Nanobody variants against a biotin/lipoyl attachment domain-containing protein

The target was a biotin/lipoyl attachment domain-containing protein, or possibly one domain of it.

Target sequence: MEKTAIPLPTLRAVARKMQTAGLSHLALGGKAWSVKMTFAAVPPCVPHADPDRPIVTRPIGAPMPGTLRLRHPLNQQDFVQPGQVVKPDEVLALVQVGPLYLPVTSPVNGTVKTVVIRDGSPVEYDEEIMIIHEDNLA

The site comprised a target loop from H72 to F79, strand residues including L94 and L100 to P103, and a helical face from R12 to Q19.

Starting nanobody sequence: QLQLVESGGGLVQAGGSMRLSCAASGSSSYTATGWHRQAPGKQRELVAAIDSRGTTYDDSVKGRFTISRDNTKNTVYLQMNSLKVEDTAVYYCARDDFTYVIEIYWGQGTQVTVSS

Here is the predicted structure of the unmutated complex.
């Protein structure tokens, strides 16, 4: 499959970074190619509730280094705002890596509490982008 | 490969109307499409966009411009009414291509000139 979409060194760097970061799933694709990677990872299951903190806060980290985009580049609309209700797989932001924009999605149902990093800022792997208030477990 | 071709631009008198078209060739899955413009010496700016949540318009064109799409023709339109001299610019259509990551594709641009 010959294609001019993404350079192999860039793709290898993305995959290696995700693998060393412990991410369980990545799918990349263009018009003439697609790559799907699934890593065996134990879901972070830390039912750590502090009775004096009635919240379950979920920090959302960057999936890889790049430039944070809080708005879709075409419509310049924020993906989310503080106070907005979100659901699993809802896009919260993008991390721009060269010509590609990687979606940052919510892993949970919840409400966006704080957006920590400004649009256009460089981010590192797992750098906290925003905080989601997840509803309590039953 | 996705290609976007704008058409419909040209010269128009202030107060007039014009419709731009952007035909996409090539298959793509997309979430957002729209129009941006760049006047001489200025940065490219959003004009109008459409996605599954609806439409977005820059305040300077709200009420005068209308974006629409015809997915059977893989075409997006910009209807421009009550044109003003400050609407003079090169108008670019754009579309994302979302499979698992997002890429942005731009057309070549079409000149719109509004004379007084």
């Amino acid at each position: 499959m010959e294609k001019t979409a993404i350079p192999l060194p860039t793709l290898r760097a993305v995959a290696r970074k995700m693998q060393t970061a412990g991410l369980s799933h990545l799918a990349l694709g263009g018009k003439a190619w697609s790559v799907k990677m699934t890593f065996a990872a134990v879901p972070p299951c830390v039912p750590h509730a502090d009775p004096d903190r009635p919240i379950v806060t979920r920090p959302i980290g960057a999936p890889m280094p790049g430039t944070l985009r809080l708005r879709h580049p075409l419509n310049q609309q924020d993906f989310v705002q503080p106070g907005q209700v979100v659901k699993p797989d809802e896009v919260l932001a993008l991390v721009q890596v060269g010509p590609l924009y990687l979606p940052v999605t919510s892993p949970v149902n919840g409400t966006v509490k704080t957006v920590v990093i400004r649009d256009g800022s460089p981010v590192e792997y797992d750098e906290e982008i925003m905080i989601i208030h997840e509803d309590n477990l039953a | 490969q996705l290609q976007l071709v704008e058409s419909g631009g040209g010269l128009v008198q202030a107060g007039g109307s014009m419709r731009l078209s952007c035909a996409a060739s090539g298959s793509s899955s997309y979430t957002a499409t729209g129009w941006h413009r760049q006047a001489p010496g200025k940065q490219r700016e959003l004009v109008a966009a459409i996605d599954s949540r609806g439409t977005t318009y820059d305040d300077s064109v709200k009420g005068r411009f209308t974006i629409s799409r015809d997915n059977t023709k893989n075409t997006v339109y910009l209807q421009m009414n009550s044109l003003k001299v400050e609407d003079t610019a090169v108008y670019y259509c754009a579309r994302d291509d979302f499979t698992y990551v997002i890429e942005i594709y731009w057309g070549q641009g079409t000149q719109v000139t509004v004379s007084s």

Numbering runs sequentially along each chain and follows no antibody scheme. Every structure and effect on binding described here was a computed estimate, presumably reasonable but never measured.

Mutant 1. T31P+A49L+D97P changed a residue in each CDR. Binder T31 had grazed target H72, A49 had rested against target N75, and D97 had lacked a steady partner. The combination likely disfavored complex formation to a large degree. No reliable pose emerged; the prolines may have distorted their loops, or leucine may have crowded target N75.

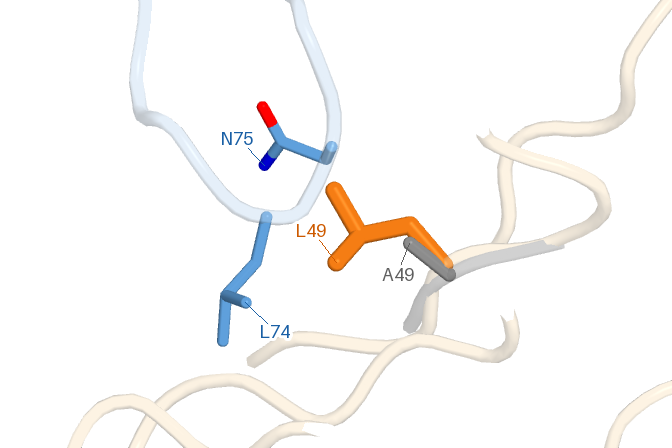
A49L overlaid on the earlier pose, with the old side chain gray, the new one orange and target L74 and N75 blue. In every panel, a dashed line is a polar contact in that particular model; the text counts only contacts that most of the models share.

Mutant 2. S27Y+R95L+Y100R replaced binder S27, which had no regular contact, and R95 and Y100, which brushed target L74 and P103, respectively. Our calculations indicated that it strongly disfavored complex formation. The binder could not be placed with confidence, leaving the cause unresolved.

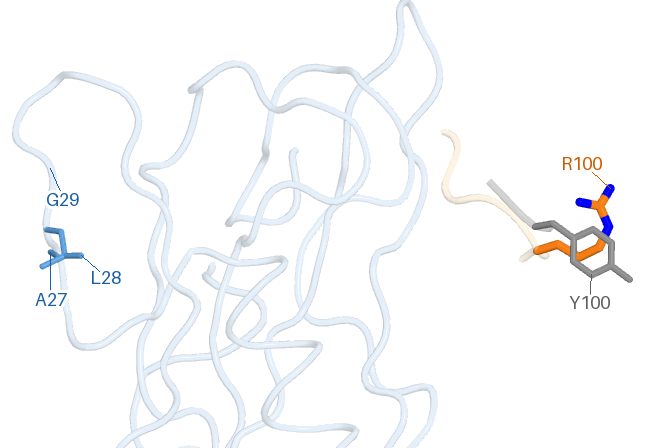
Y100R with target A27, L28 and G29.

Mutant 3. In T33D+T99P+I104F, the best-connected residue replaced was binder I104, nestled against target P73, L74 and Y101. Binder T33 had skimmed target L74, and T99 had held no contact. This mutant was likely a major setback. It gave no dependable pose, and charge beside a leucine, a stiffened CDR3 and excess bulk were all possible causes.

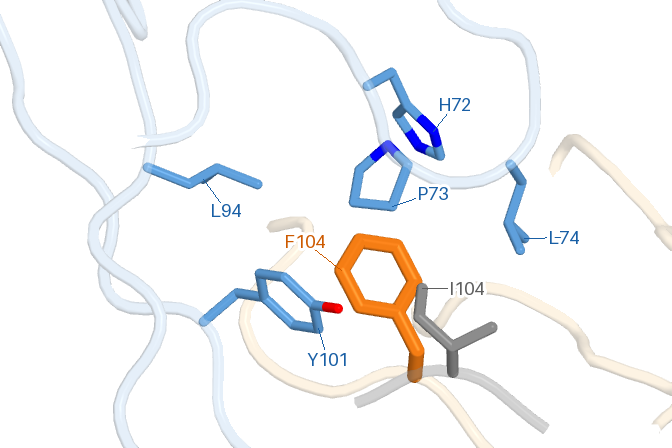
I104F with target H72, P73, L74, L94 and Y101.

Mutant 4. S27N+R53Y+D97Y altered two positions without steady contacts, along with binder R53, which lightly touched target Q77, D78 and F79. The predicted binding outcome, compared with the running best, was a large loss. The modelled complex was too uncertain to suggest why.

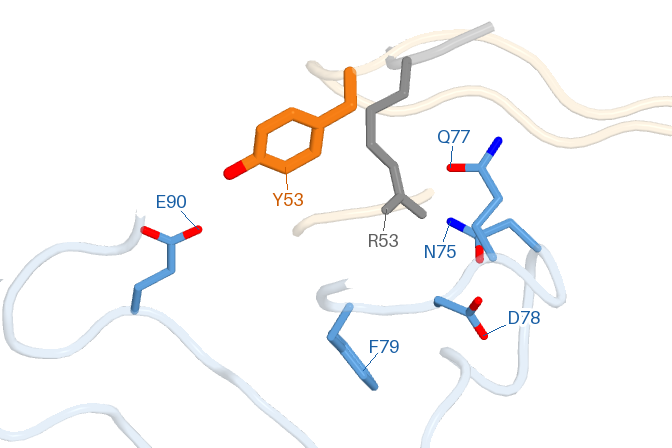
R53Y with target N75, Q77, D78, F79 and E90.

Mutant 5. S27D put a negative charge on a CDR1 position that had no lasting contact with the target. It likely left complex formation about unchanged. The aspartate found no partner either, which probably explained the indifference. The starting design remained the running best.

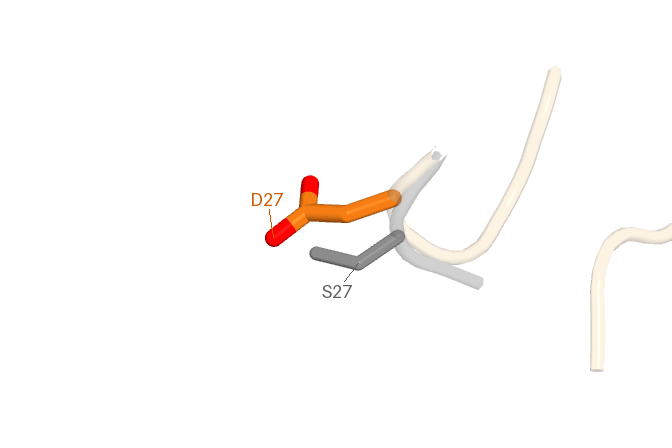
S27D, with the old binder overlaid on the new pose and no target residue close enough to draw.

Mutant 6. A32F+D97V+T99G enlarged binder A32, which lay against target H72 and L74, and changed two CDR3 residues without steady contacts. Our calculations indicated that it favored complex formation, and it became the running best. Binder F32 kept both partners and reached target N75, G99 grazed target Q19 and P103, and V97 stayed unengaged. Binder R53 gained packing and a hydrogen bond with target Q77, while A49 left target N75. Fuller coverage of the target loop plausibly helped, although no mutation was isolated.

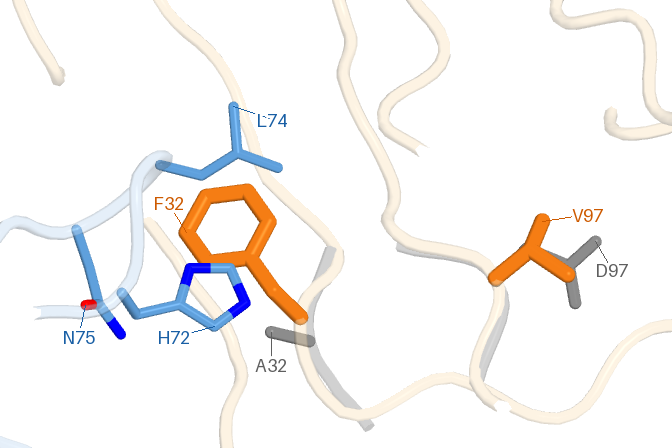
A32F and D97V with target H72, L74 and N75.

Mutant 7. D51R reversed the charge of the CDR2 residue that hydrogen-bonded to target N75. It was likely a severe setback. No credible pose remained, suggesting that a long, positive side chain could not stand in for a short hydrogen-bond acceptor.

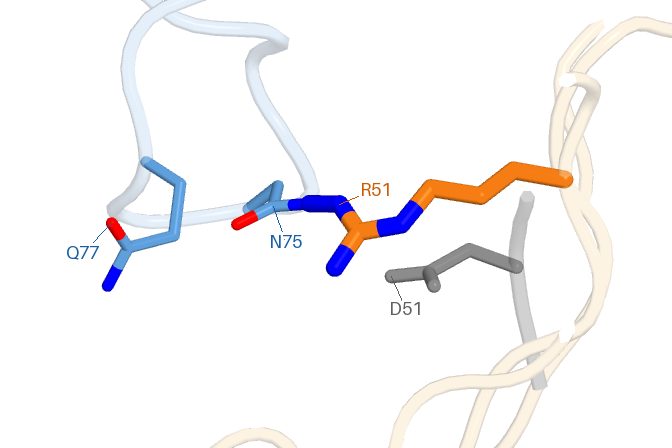
D51R with target N75 and Q77.

Mutant 8. F32A+G99T+I104F restored two starting residues and enlarged a third. Binder F32 had covered target H72, L74 and N75, G99 had brushed target Q19 and P103, and I104 had met target P73, L74 and Y101. Against the running best, the computed outcome was a large loss. Binder A32 held only target L74, T99 had no steady contact, and F104 added target H72 and L94. Reduced loop coverage or a poorly fitting ring may have outweighed those additions.

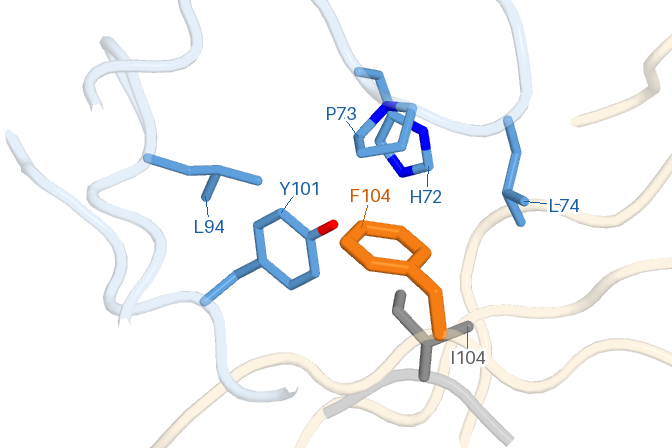
I104F amid target H72, P73, L74, L94 and Y101.

Mutant 9. F32V put a smaller, branched side chain where the ring had met target H72, L74 and N75. It likely favored complex formation and was carried forward. Valine kept the same partners. Binder L46 and A49 regained target Q76 and N75, respectively, and binder T56 hydrogen-bonded to target Q77 as R53 lost its packing there. Valine apparently covered the loop while letting neighboring residues settle closer.

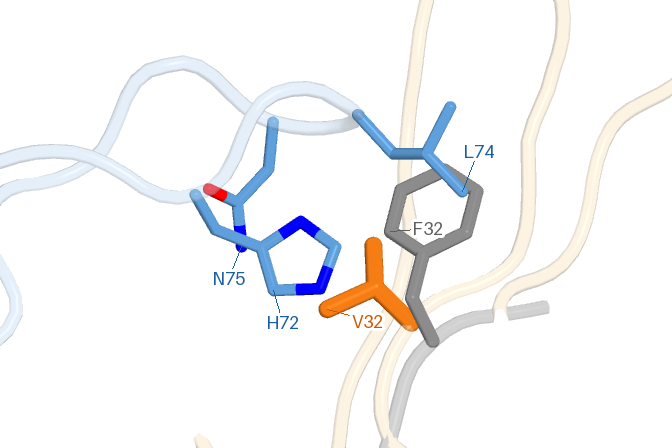
F32V with target H72, L74 and N75.

Mutant 10. A49T added a hydroxyl and some bulk to the CDR2 residue lying against target N75. Our calculations indicated that it was roughly neutral toward complex formation, and it was not kept. Threonine retained that contact, but binder L46 lost its packing with target N75 and Q76, as did binder T56 with target Q77. Those contacts seemed to matter little here.

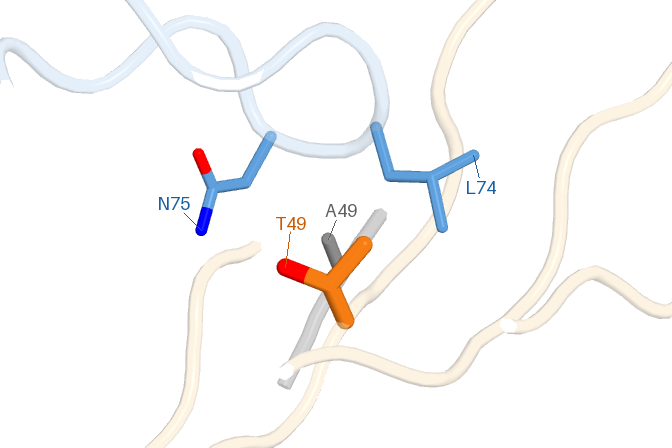
A49T with target L74 and N75.

Mutant 11. D51T+V101I+I102R involved both the target's loop and its strand. Binder D51 had hydrogen-bonded to target N75, V101 had touched target L100, and I102 had lain on target Y101 and P103, pairing backbones with the former. The mutant was likely a major setback. Binder T51 only grazed target N75, I101 added target A15, and R102 kept target Y101 but lost P103. The missing hydrogen bond and a charge on a largely nonpolar surface were both plausible costs.

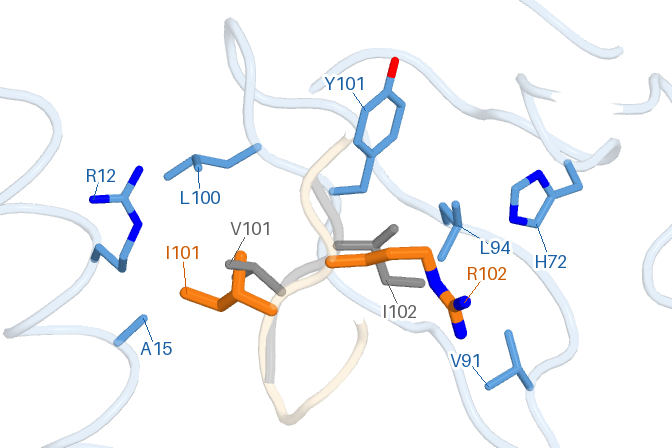
I102R and V101I with target residues including R12, A15, L94, L100 and Y101.

Mutant 12. R53N+R95W+G99F replaced three lightly engaged binder residues: R53 near target N75 and Q77 to F79, R95 near target L74, and G99 near target P103. The predicted outcome relative to the running best was a heavy loss. Binder N53 and F99 had no steady contacts, while W95 still skimmed target L74. Binder F98 shifted from target V91 to P103, and I102 lost its packing with target Y101 and P103, hinting that the large rings had rearranged CDR3.

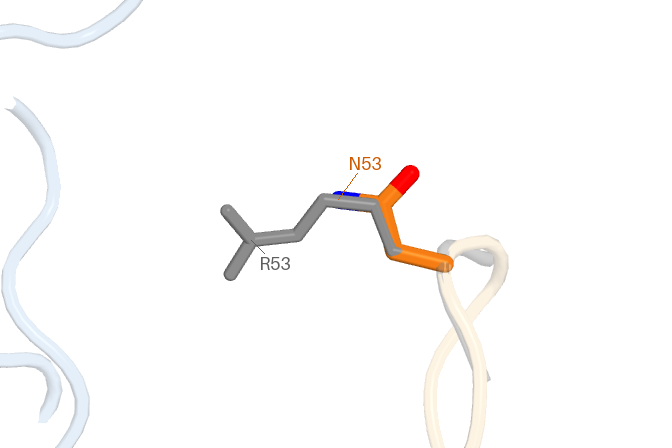
R53N, with no target residue close enough to draw.

Mutant 13. T56N+D96E+E103Q made conservative changes to binder T56 and D96, hydrogen-bonded to target Q77 and H72, respectively, and to E103, which leaned on target L100. It likely disfavored complex formation strongly. Binder N56 bonded to the backbone of target N75 instead, while E96 and Q103 kept their partners. Binder H36 and W106 came away from target L74, and F98 from target V91. Looser enclosure of that leucine, or removal of the glutamate's charge, may have contributed.

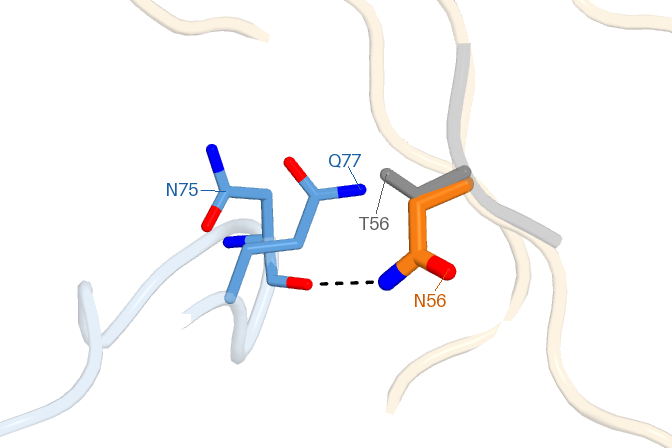
T56N with target N75 and Q77.

Mutant 14. D51E+F98Y+G99A slightly enlarged binder D51, bonded to target N75; F98, resting on target V91; and G99, just touching target P103. Our calculations indicated that it disfavored complex formation. Binder E51 preserved the hydrogen bond, but Y98 and A99 had no steady contacts, and T56 lost its bond to target Q77. The longer acid may have displaced CDR2, or the CDR3 tip may have fitted less well.

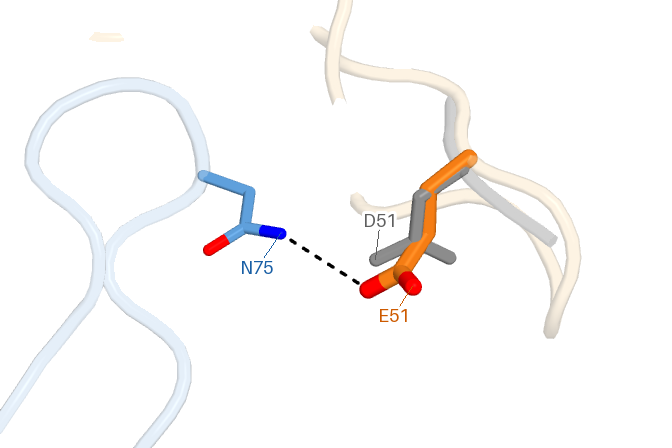
D51E with target N75.

Mutant 15. R95S shortened a residue at the base of CDR3 that only brushed target L74. It was likely a setback. Serine made the same faint contact, yet packing was lost between binder T56 and target Q77 and between binder I102 and target P103. Arginine may therefore have served indirectly, by supporting the binder's loops.

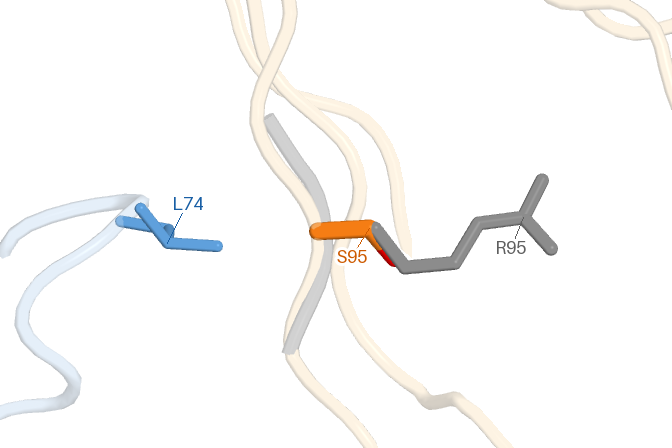
R95S with target L74.

Mutant 16. I102F put a ring on the CDR3 residue that lay against target Y101 and P103. With the running best as the reference, the modelled binding outcome was a loss. Phenylalanine kept the packing and backbone bond with target Y101 and traded target P103 for H72, P73 and L94. However, binder L46, E103 and I104 lost target Q76, L100 and Y101, respectively. The rigid ring seemingly made room at the expense of other contacts.

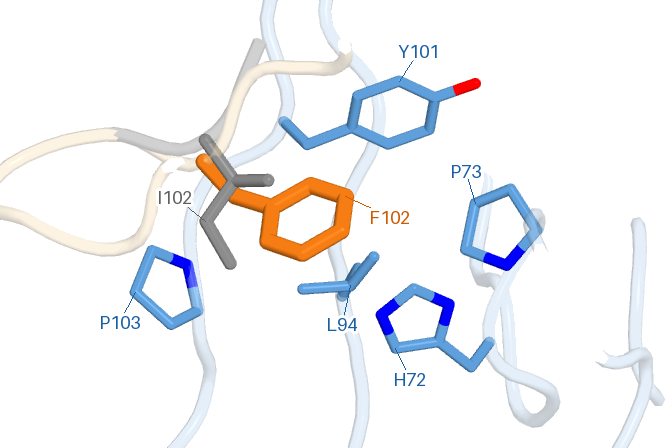
I102F with target H72, P73, L94, Y101 and P103.

Mutant 17. A94L+D96S+E103W changed binder A94, against target L74; D96, packed and hydrogen-bonded to target H72; and E103, against target L100. It likely disfavored complex formation by a wide margin. Each new residue kept its partner, although binder S96 retained only the hydrogen bond. Binder D51 lost its bond to target N75, and I102 its packing with target Y101 and P103. Added bulk or the removal of two negative charges could have unsettled the interface.

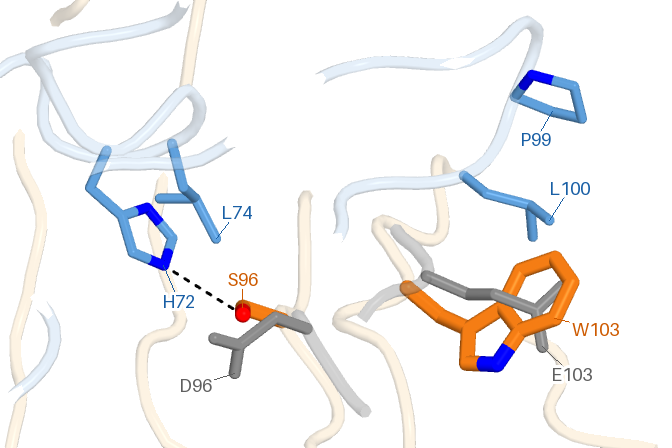
E103W and D96S with target H72, L74, P99 and L100.

Mutant 18. A94V+V101I+I102M exchanged nonpolar residues at binder A94, beside target L74; V101, beside target L100; and I102, beside target Y101 and P103. Our calculations indicated that it favored complex formation, making it the running best. Binder V94 stayed on target L74, and I101 moved to target R12, A15 and L102. Binder M102 met target H72, P73, L94 and Y101 with its backbone bond intact. Elsewhere, binder R53 bonded to the backbone of target D78 and F98 reached target P103, while binder L46, T56 and W106 each gave up an interaction. Flexible methionine may have suited this pocket better than phenylalanine, but the three mutations were not separated.

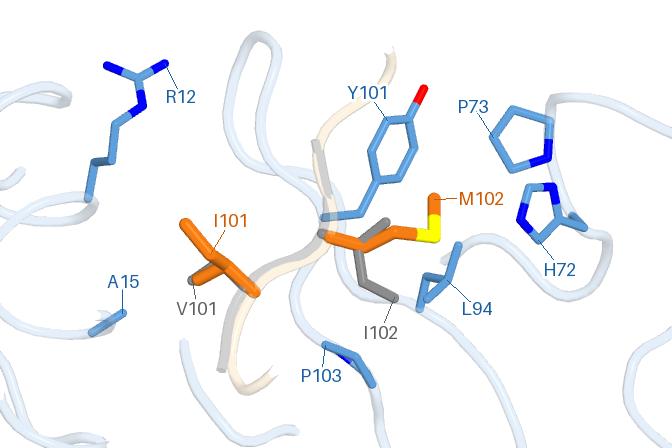
I102M and V101I with target R12, A15, H72, P73, L94, Y101 and P103.

Mutant 18 was the best design overall, and its predicted binding ranked far above that of the start, from which it differed by A32V+A94V+D97V+T99G+V101I+I102M.

Final sequence: QLQLVESGGGLVQAGGSMRLSCAASGSSSYTVTGWHRQAPGKQRELVAAIDSRGTTYDDSVKGRFTISRDNTKNTVYLQMNSLKVEDTAVYYCVRDVFGYIMEIYWGQGTQVTVSS

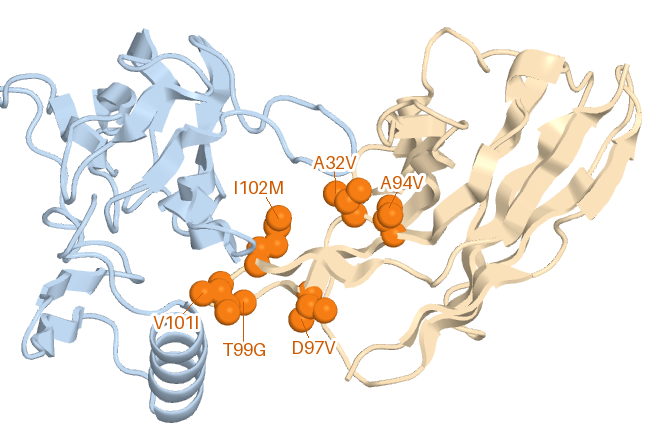
The final complex, with the target pale blue, the binder pale orange and side chains that differ from the start as orange spheres.

The predictions favored a binder that surrounded target L74 with medium-sized nonpolar side chains, namely V32, V94 and I104, helped by framework H36. Valine over phenylalanine at binder position 32 was the only gain isolated by a single mutation. Short acids suited the flanking polar residues, with binder D51 bonding to target N75 and binder D96 to target H72. Binder R53 held the backbone of target D78 and F79, and arginine was preferred at binder position 95 despite its slight contact.

Along the strand and helix, the predictions favored a CDR3 that paired backbones with target Y101 and presented nonpolar F98, I101 and M102. In the final model, binder Y100 lay against target M18, Q19 and F39, and binder E103 formed salt bridges with target R12 and R16, suggesting that an aromatic and an acid belonged at those positions. Single mutations argued against arginine at binder position 51, serine at 95 and phenylalanine at 102. Combined mutants cautioned, less specifically, against loop prolines, charge at 102, loss of the acid at 103 and a ring at 104.